Client: The target is a DUF2383 domain-containing protein: MFPALRPILNKGGAGRYISREESVERLRPVAERHLDLLQTYQAALARMADGPAKERVEAMMPYLRTETAKISETILSLGGAPPTGAGREAFAVVEGSDRNRVQGLLDAENDFGGMLREEVDAVHHQERTRAILGHNAEASTSRIDLLRGVAADLPR

The starting minibinder is: MSEEEARVRYIRYLINKALRNGDENLLDFARDLAEILYDKGYSGSAKYLFRAIRYARRIVRRRRRRRR

Here is the predicted structure of the unmutated complex.
């Protein structure tokens, strides 16, 4: 028994993975939150001035779309139906300067990354699903670091 | 329904929704899903979907130019 595994195993009982049906039920809101985040980025980008800040944020979009597609694909692999669109008003984009818009993205990402980490801890998802959720949470952290740099380089 | 059929139906639904709503971002998402379908080995279905997405994007852009 390795020390890193002891907290998982030291109770003597094994937790069971949640069912495929429960996984779909939990992942559908997660997929919706991914679509909401995509929509928030798109709304911010549509208003940002052309330039290096906009280009840096635009560069994040293909990766975020792929992360979102992997969640929808996971739902399909579990026999479920992924959501087909974002909810309205899931993440507000602050009007004003481009610095304010990037701060709005930071706020949305912090809420999003928190949701992913809570989901990984709340129930025992299948291992492939856990890996995707974990990767997407790490990707959110990486985007937050990049967005902080973008905000720091923007005037007022 | 096969895994291929389920995915094609979902992606086609997204394309049709994008057409109804004039939503190019939904077409980009549909393209990412079609790329996954291609990578799974369903290249014929994926290529069909890529073409459908390209056509839908032209329609959405043409309608946007005419809207008031």
């Amino acid at each position: 028994m390795f020390p890193a595994l002891r907290p998982i195993l030291n109770k003597g009982g094994a937790g069971r993975y949640i069912s495929r049906e429960e996984s779909v039920e939990r992942l559908r809101p997660v997929a919706e939150r991914h679509l909401d985040l995509l929509q928030t980025y798109q709304a911010a980008l549509a208003r940002m001035a052309d330039g290096p800040a906009k280009e840096r944020v635009e560069a994040m979009m293909p990766y975020l779309r792929t992360e979102t597609a992997k969640i929808s694909e996971t739902i399909l692999s579990l026999g479920g139906a992924p959501p087909t669109g974002a909810g309205r008003e899931a993440f507000a984009v602050v009007e004003g300067s481009d610095r304010n818009r990037v701060q709005g993205l930071l706020d949305a990402e912090n809420d999003f990354g928190g949701m992913l980490r809570e989901e990984v801890d709340a129930v025992h998802h299948q291992e492939r699903t856990r890996a995707i959720l974990g990767h997407n949470a790490e990707a959110s952290t990486s985007r937050i670091d990049l967005l902080r740099g973008v905000a720091a380089d923007l005037p007022r | 329904m096969s895994e291929e059929e389920a995915r094609v139906r979902y992606i086609r639904y997204l394309i049709n929704k994008a057409l109804r709503n004039g939503d190019e971002n939904l077409l980009d998402f549909a393209r990412d899903l079609a790329e996954i379908l291609y990578d799974k080995g369903y290249s014929g279905s994926a290529k069909y979907l890529f073409r459908a997405i390209r056509y839908a994007r032209r329609i959405v852009r043409r309608r946007r130019r005419r809207r008031r």

Consultant: All the structures and outcomes we discuss are computed predictions, not laboratory measurements.

Client: The first candidate is K40M, in the binder's second helix. Lys40 rests against the target's Glu73 and forms a salt bridge with it. What happens?

Consultant: The edit is predicted to destabilize the complex severely, and no reliable bound arrangement emerges. Methionine is similarly long but uncharged, so the likely cost is the lost pairing with Glu73. The starting design remains the parent, the design we build on.

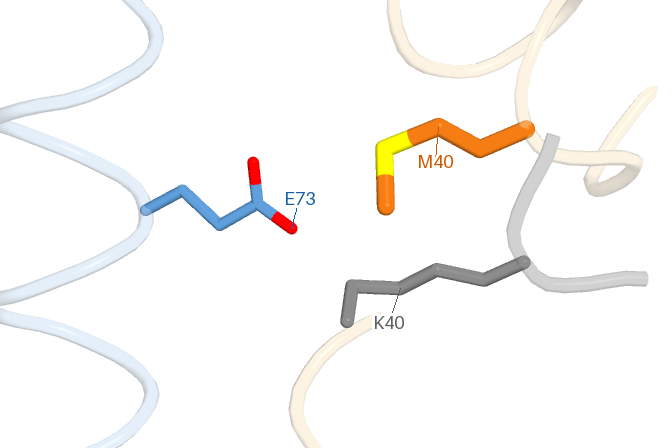
K40M beside target Glu73, with the old side chain gray, the new one orange and target residues blue. Here and below, any dashes link polar atoms that lie close in one sampled model; the text goes by what most predictions agree on, which may be fewer bonds.

Client: What about E3L, in the first helix? The binder's Glu3 has no lasting contact with the target.

Consultant: That is expected to help, and it becomes the parent. Leu3 just grazes target Leu76, Ser77 and Gly79, while binder Arg7 loses its hydrogen bond to Ser77. Leucine may suit the nonpolar Leu76 better than an acid does, though such light contact is thin evidence.

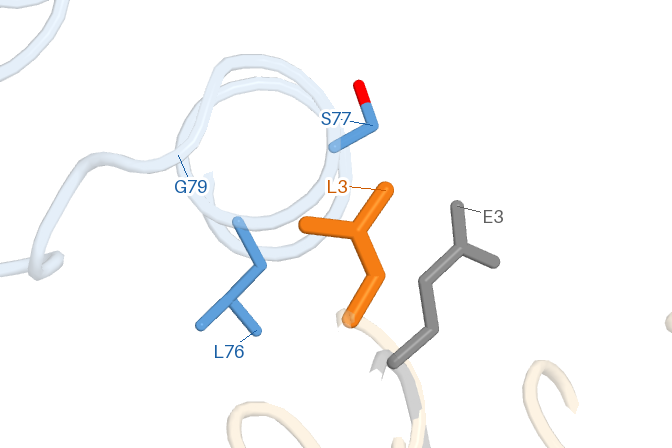
E3L with target Leu76, Ser77 and Gly79.

Client: Next come R7N and Y10V together. In the first helix, Arg7 lies against target Glu73 and Leu76, salt-bridging the former. Binder Tyr10 touches target Leu76, Pro82 and Thr84 and hydrogen-bonds to the Pro83 backbone.

Consultant: The pair is computed to be strongly unfavorable and is dropped. The binder can no longer be placed with confidence. Both replacements are shorter and probably cannot reach the same partners, but I can't divide the blame.

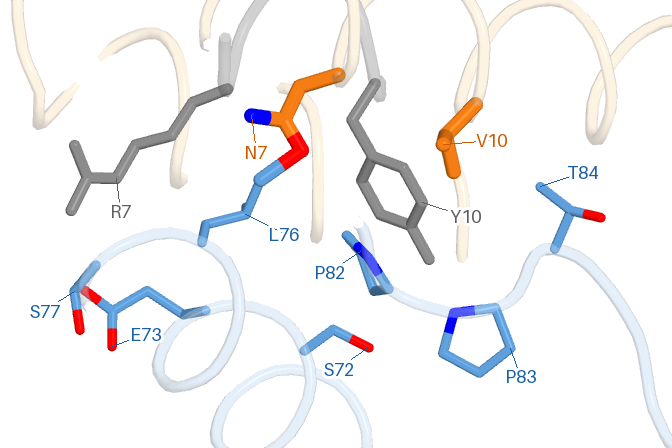
R7N and Y10V near target Glu73, Leu76, Pro82, Pro83 and Thr84.

Client: And R7H with D28N? Binder Arg7 has those same contacts, and Asp28, in the second helix, leans on target Arg65.

Consultant: This candidate is predicted to boost binding, so both edits enter the parent. His7 still touches Glu73 and Leu76, with a hydrogen bond to Glu73 replacing the salt bridge, and Asn28 stays against Arg65. Histidine's compact ring may fit well between an acid and a leucine, although this pair alone cannot assign the credit.

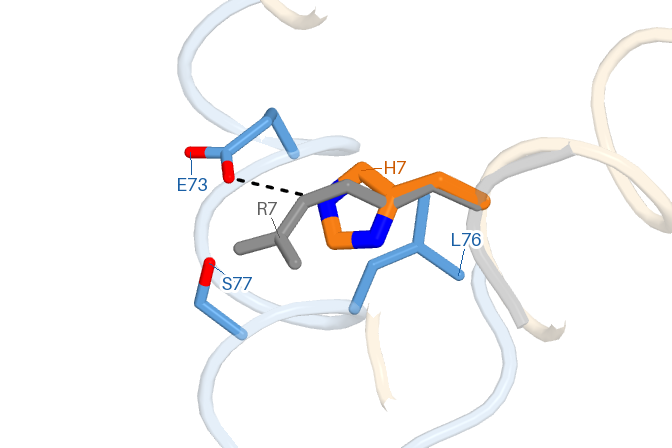
R7H with target Glu73, Leu76 and Ser77.

Client: Suppose N28D restores the aspartate, where binder Asn28 now touches target Arg65?

Consultant: It is predicted to be tolerated, with essentially no change, so the parent keeps Asn28. Asp28 also touches Arg65 but forms no salt bridge. Charge seems to matter little here, which points to R7H as the source of the previous gain.

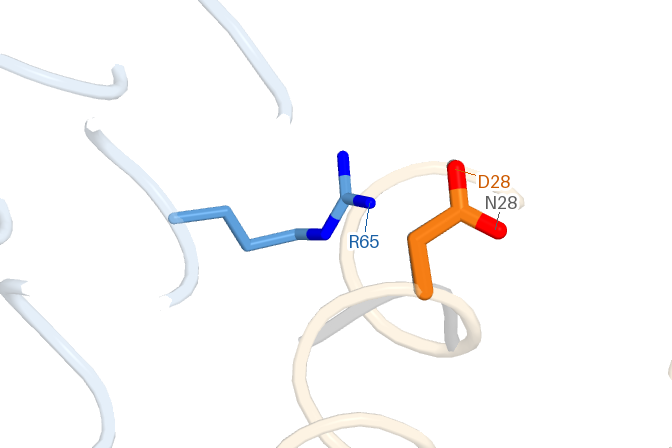
N28D beside target Arg65.

Client: How do F29D and L33F fare? In the second helix, Phe29 sits against target Leu35, Arg65, Thr68 and Ala69, and binder Leu33 also meets Ala69.

Consultant: They are expected to hurt badly, and the parent stands. There is no trustworthy bound structure to inspect. Aspartate would put a charge on a largely nonpolar patch, and phenylalanine might crowd Ala69; either could be responsible.

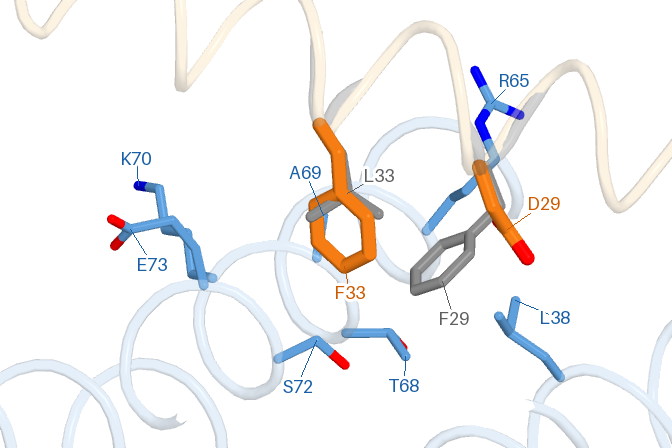
F29D and L33F overlaid on the parent's pose, near target Arg65, Thr68, Ala69 and Glu73.

Client: Take F29Y with D32Q, then. Binder Phe29 covers that patch. One turn along, Asp32 touches and salt-bridges target Arg65 and hydrogen-bonds to both the side chain and backbone of Thr66.

Consultant: Together they are predicted to diminish binding sharply, so neither is kept. Tyr29 retains Leu35, Thr68 and Ala69 and adds a hydrogen bond to target Ser72, but leaves Arg65. Gln32 still touches Arg65 and bonds to Thr66, without the salt bridge or backbone bond. Binder His7 also loses its bond to target Glu73. Removing the charge is a plausible cause, but the added hydroxyl could contribute.

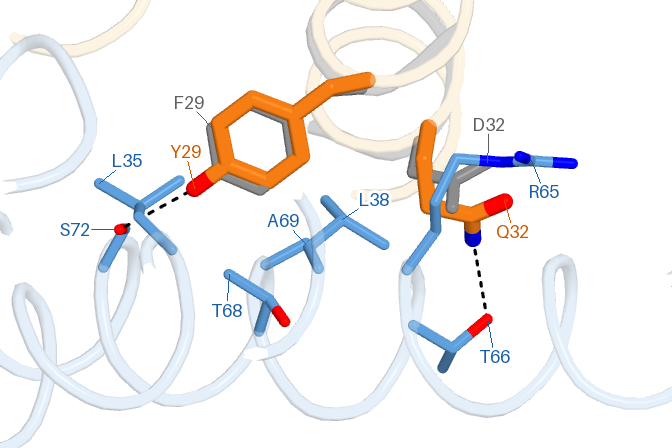
F29Y and D32Q among target Leu35, Arg65, Thr66, Ala69 and Ser72.

Client: What does L33N do alone? Binder Leu33 touches only target Ala69.

Consultant: The edit is computed to be unfavorable, and leucine stays. Asn33 still reaches Ala69, but a polar amide is probably a poor partner for a methyl group. Elsewhere, binder Leu3 settles against target Leu76 and binder Tyr10 bonds to target Ser72. However, the binder loses the His7 bond to Glu73, the Phe29 contact with Arg65 and the Asp32 bond to the Thr66 backbone.

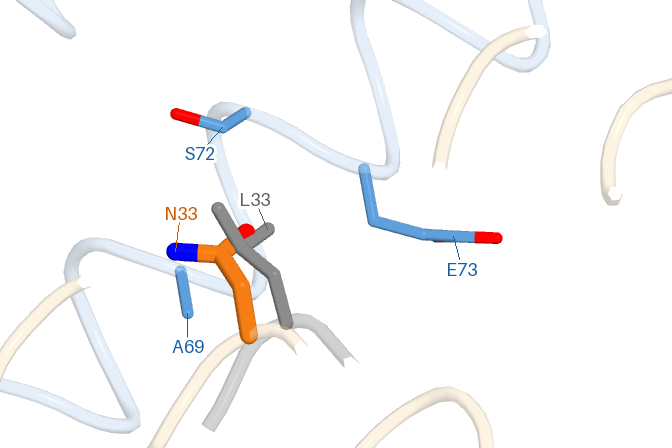
L33N with target Ala69, Ser72 and Glu73.

Client: Another candidate combines L33F and K40N. Binder Leu33 meets target Ala69, and binder Lys40 has its salt bridge to target Glu73.

Consultant: That combination is predicted to be highly damaging and is set aside. It yields no dependable placement on the target. As with K40M, the positive charge facing Glu73 disappears, which may be enough, though the bulkier Phe33 cannot be cleared.

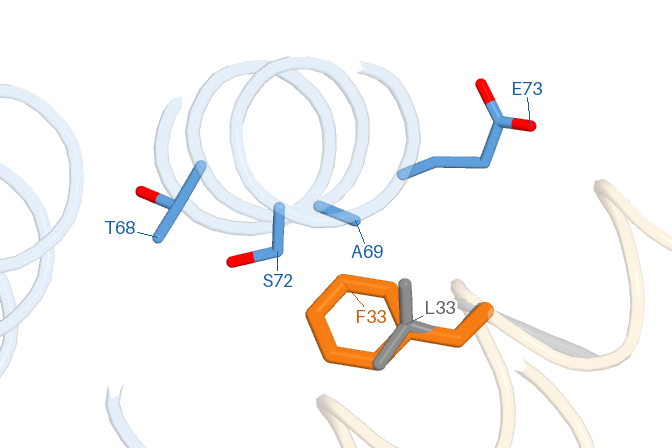
L33F overlaid on the parent's pose, with target Thr68, Ala69, Ser72 and Glu73.

Client: And L37A? Leu37 is in the binder's second helix and makes no consistent contact with the target.

Consultant: It is predicted to stabilize the complex and joins the parent. Ala37 has no regular target partner either. Binder Leu33 now reaches target Glu73, while binder Lys40 stops pressing against that residue but keeps its salt bridge. A smaller side chain may let the helices settle differently, but the contacts don't really explain the gain.

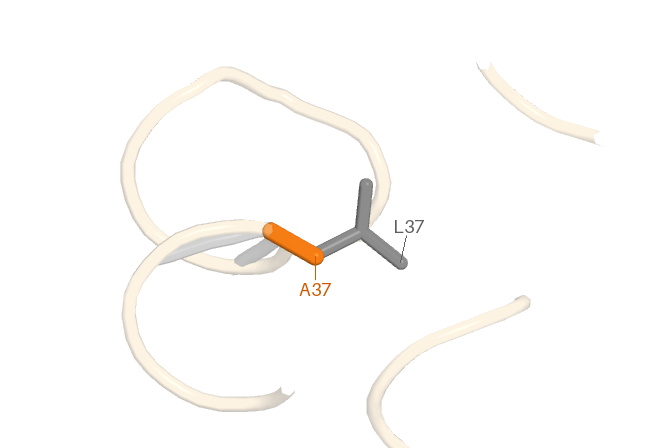
L37A, with no target residue near enough to be drawn.

Client: Next door is I36T. Binder Ile36 lies across target Ala69, Lys70 and Glu73.

Consultant: This one is expected to hurt a great deal, so isoleucine remains. Thr36 holds on to Glu73 only. Binder Lys40 regains close contact with Glu73, while His7 no longer nestles against it. Threonine is branched like isoleucine but smaller and polar, so it probably covers this stretch of target helix too poorly.

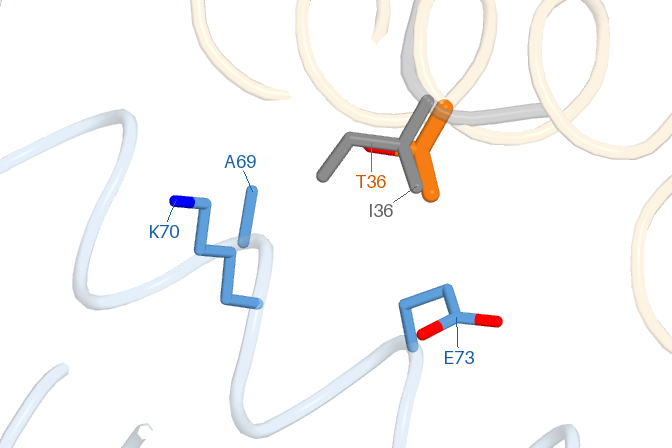
I36T with target Ala69, Lys70 and Glu73.

Client: What about Y10F? Binder Tyr10 rests on target Leu76, Pro82 and Thr84, and hydrogen-bonds to the Pro83 backbone.

Consultant: The change is computed to be about neutral, and the parent keeps tyrosine. Phe10 loses the hydrogen bond but preserves the other contacts, suggesting that the ring matters more than the hydroxyl.

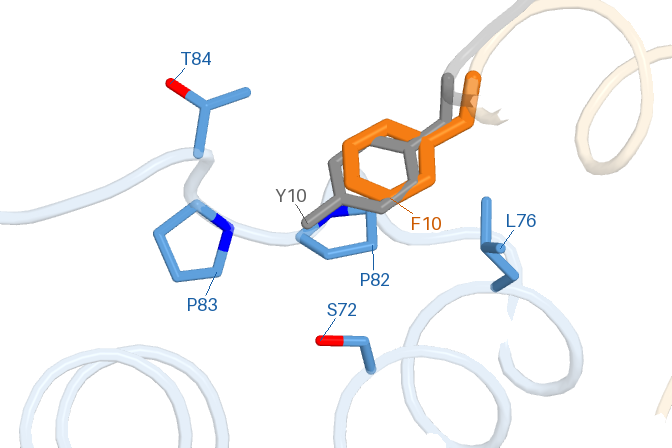
Y10F near target Leu76, Pro82, Pro83 and Thr84.

Client: How about L33V, now that binder Leu33 touches target Ala69 and Glu73?

Consultant: Valine is predicted to be tolerated, without real gain or loss, so the parent is unchanged. Val33 keeps Ala69 and gives up Glu73, while binder Tyr10 picks up target Ser72. Set beside L33N, this suggests that nonpolar character counts for more than leucine's full length.

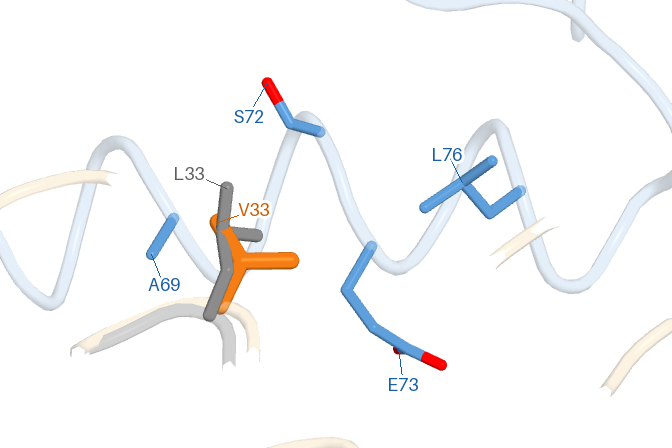
L33V with target Ala69, Ser72, Glu73 and Leu76.

Client: Consider H7Y with L33A. Binder His7 touches target Leu76 and Glu73, hydrogen-bonding to the latter, and binder Leu33 meets Ala69 and Glu73.

Consultant: The pair is predicted to diminish binding and isn't adopted. Tyr7 touches the same residues without the hydrogen bond, and Ala33 only brushes Ala69. Binder Asp32 loses its bonds to target Thr66, and binder Ile36 comes away from Glu73. New contacts from binder Leu3 to target Leu76 and from Tyr10 to target Ser72 apparently don't compensate. Enlarging one side chain while shrinking another may shift how the binder sits.

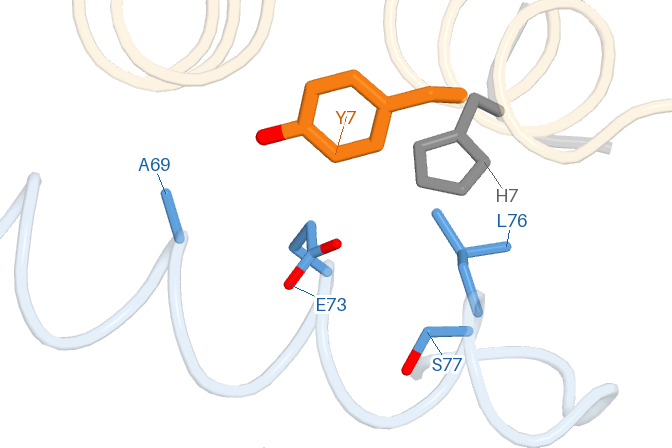
H7Y with target Ala69, Glu73, Leu76 and Ser77.

Client: Then D32F with I36L? Binder Asp32 pairs with target Arg65 and bonds to Thr66, while binder Ile36 covers target Ala69, Lys70 and Glu73.

Consultant: These edits are predicted to destabilize the complex greatly, and both are discarded. No convincing docked structure results. Phenylalanine cannot reproduce aspartate's polar interactions, and leucine branches differently from isoleucine, but their separate effects are unknown.

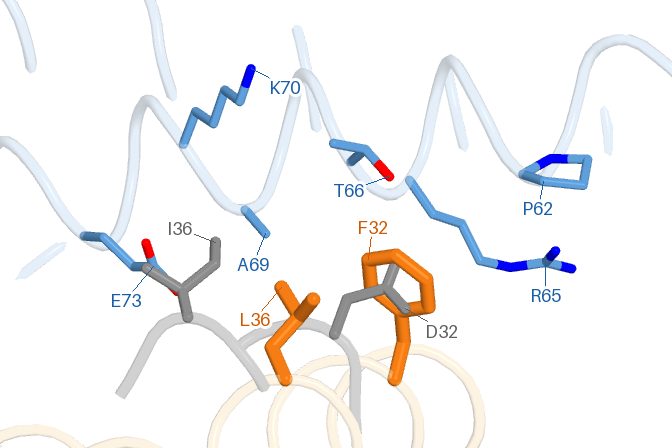
D32F and I36L near target Arg65, Thr66, Ala69, Lys70 and Glu73.

Client: What does H7Y do by itself? The parent's His7 still bonds to target Glu73 and lies against it and Leu76.

Consultant: Alone, it is computed to be strongly unfavorable, a larger setback than with L33A, so histidine stays. Tyr7 keeps both partners and even the hydrogen bond, so its own contacts don't explain the result. Farther off, binder Asp32 loses its bond to the target's Thr66 backbone, and binder Lys40 loses one to target Ser77. The larger ring may nudge the second helix out of position.

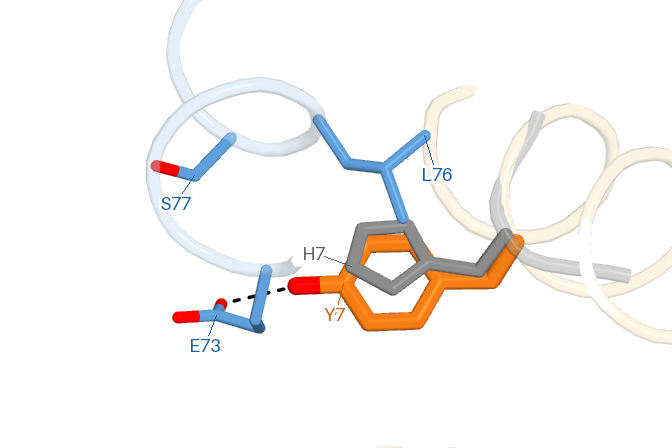
H7Y with target Glu73, Leu76 and Ser77.

Client: Which design comes out best overall?

Consultant: The one carrying E3L, R7H, D28N and L37A. It is computed to be far more favorable than the start, and its interface is modelled with confidence. Its sequence is: MSLEEAHVRYIRYLINKALRNGDENLLNFARDLAEIAYDKGYSGSAKYLFRAIRYARRIVRRRRRRRR

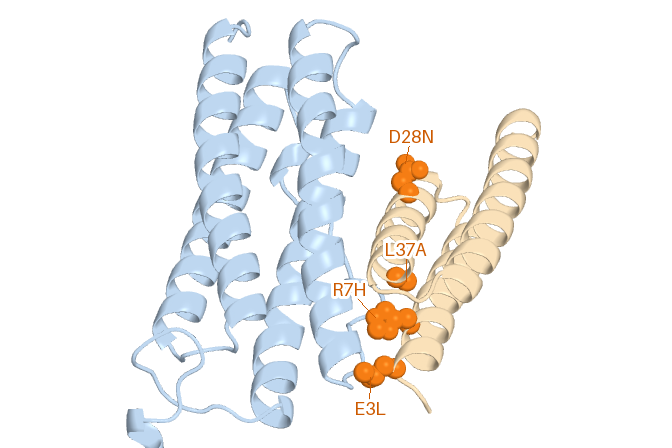
The final complex, with the target pale blue, the binder pale orange and the side chains changed by E3L, R7H, D28N and L37A as orange spheres.

Client: So what does this target want from a binder?

Consultant: The predictions favor nonpolar cover around target Ala69, supplied by the binder's Ile36, leucine or valine at 33, and probably Phe29. Alongside that, they favor complementary charges: binder Lys40 for target Glu73 and, apparently, binder Asp32 for target Arg65, with hydrogen bonds to neighboring Thr66. The evidence for positions 29 and 32 comes only from paired edits.

On the binder's first helix, they favor histidine at 7 over arginine or tyrosine, and accept either tyrosine or phenylalanine at 10, against the target loop around Pro82. Leucine at 3 and alanine at 37 are expected to help despite little or no direct contact, while 28 takes asparagine or aspartate.

They argue against removing the charge at 40, putting small polar residues at 33 or 36, and placing tyrosine at 7. More tentatively, they discourage giving up the acid at 32 or the rings at 10 and 29.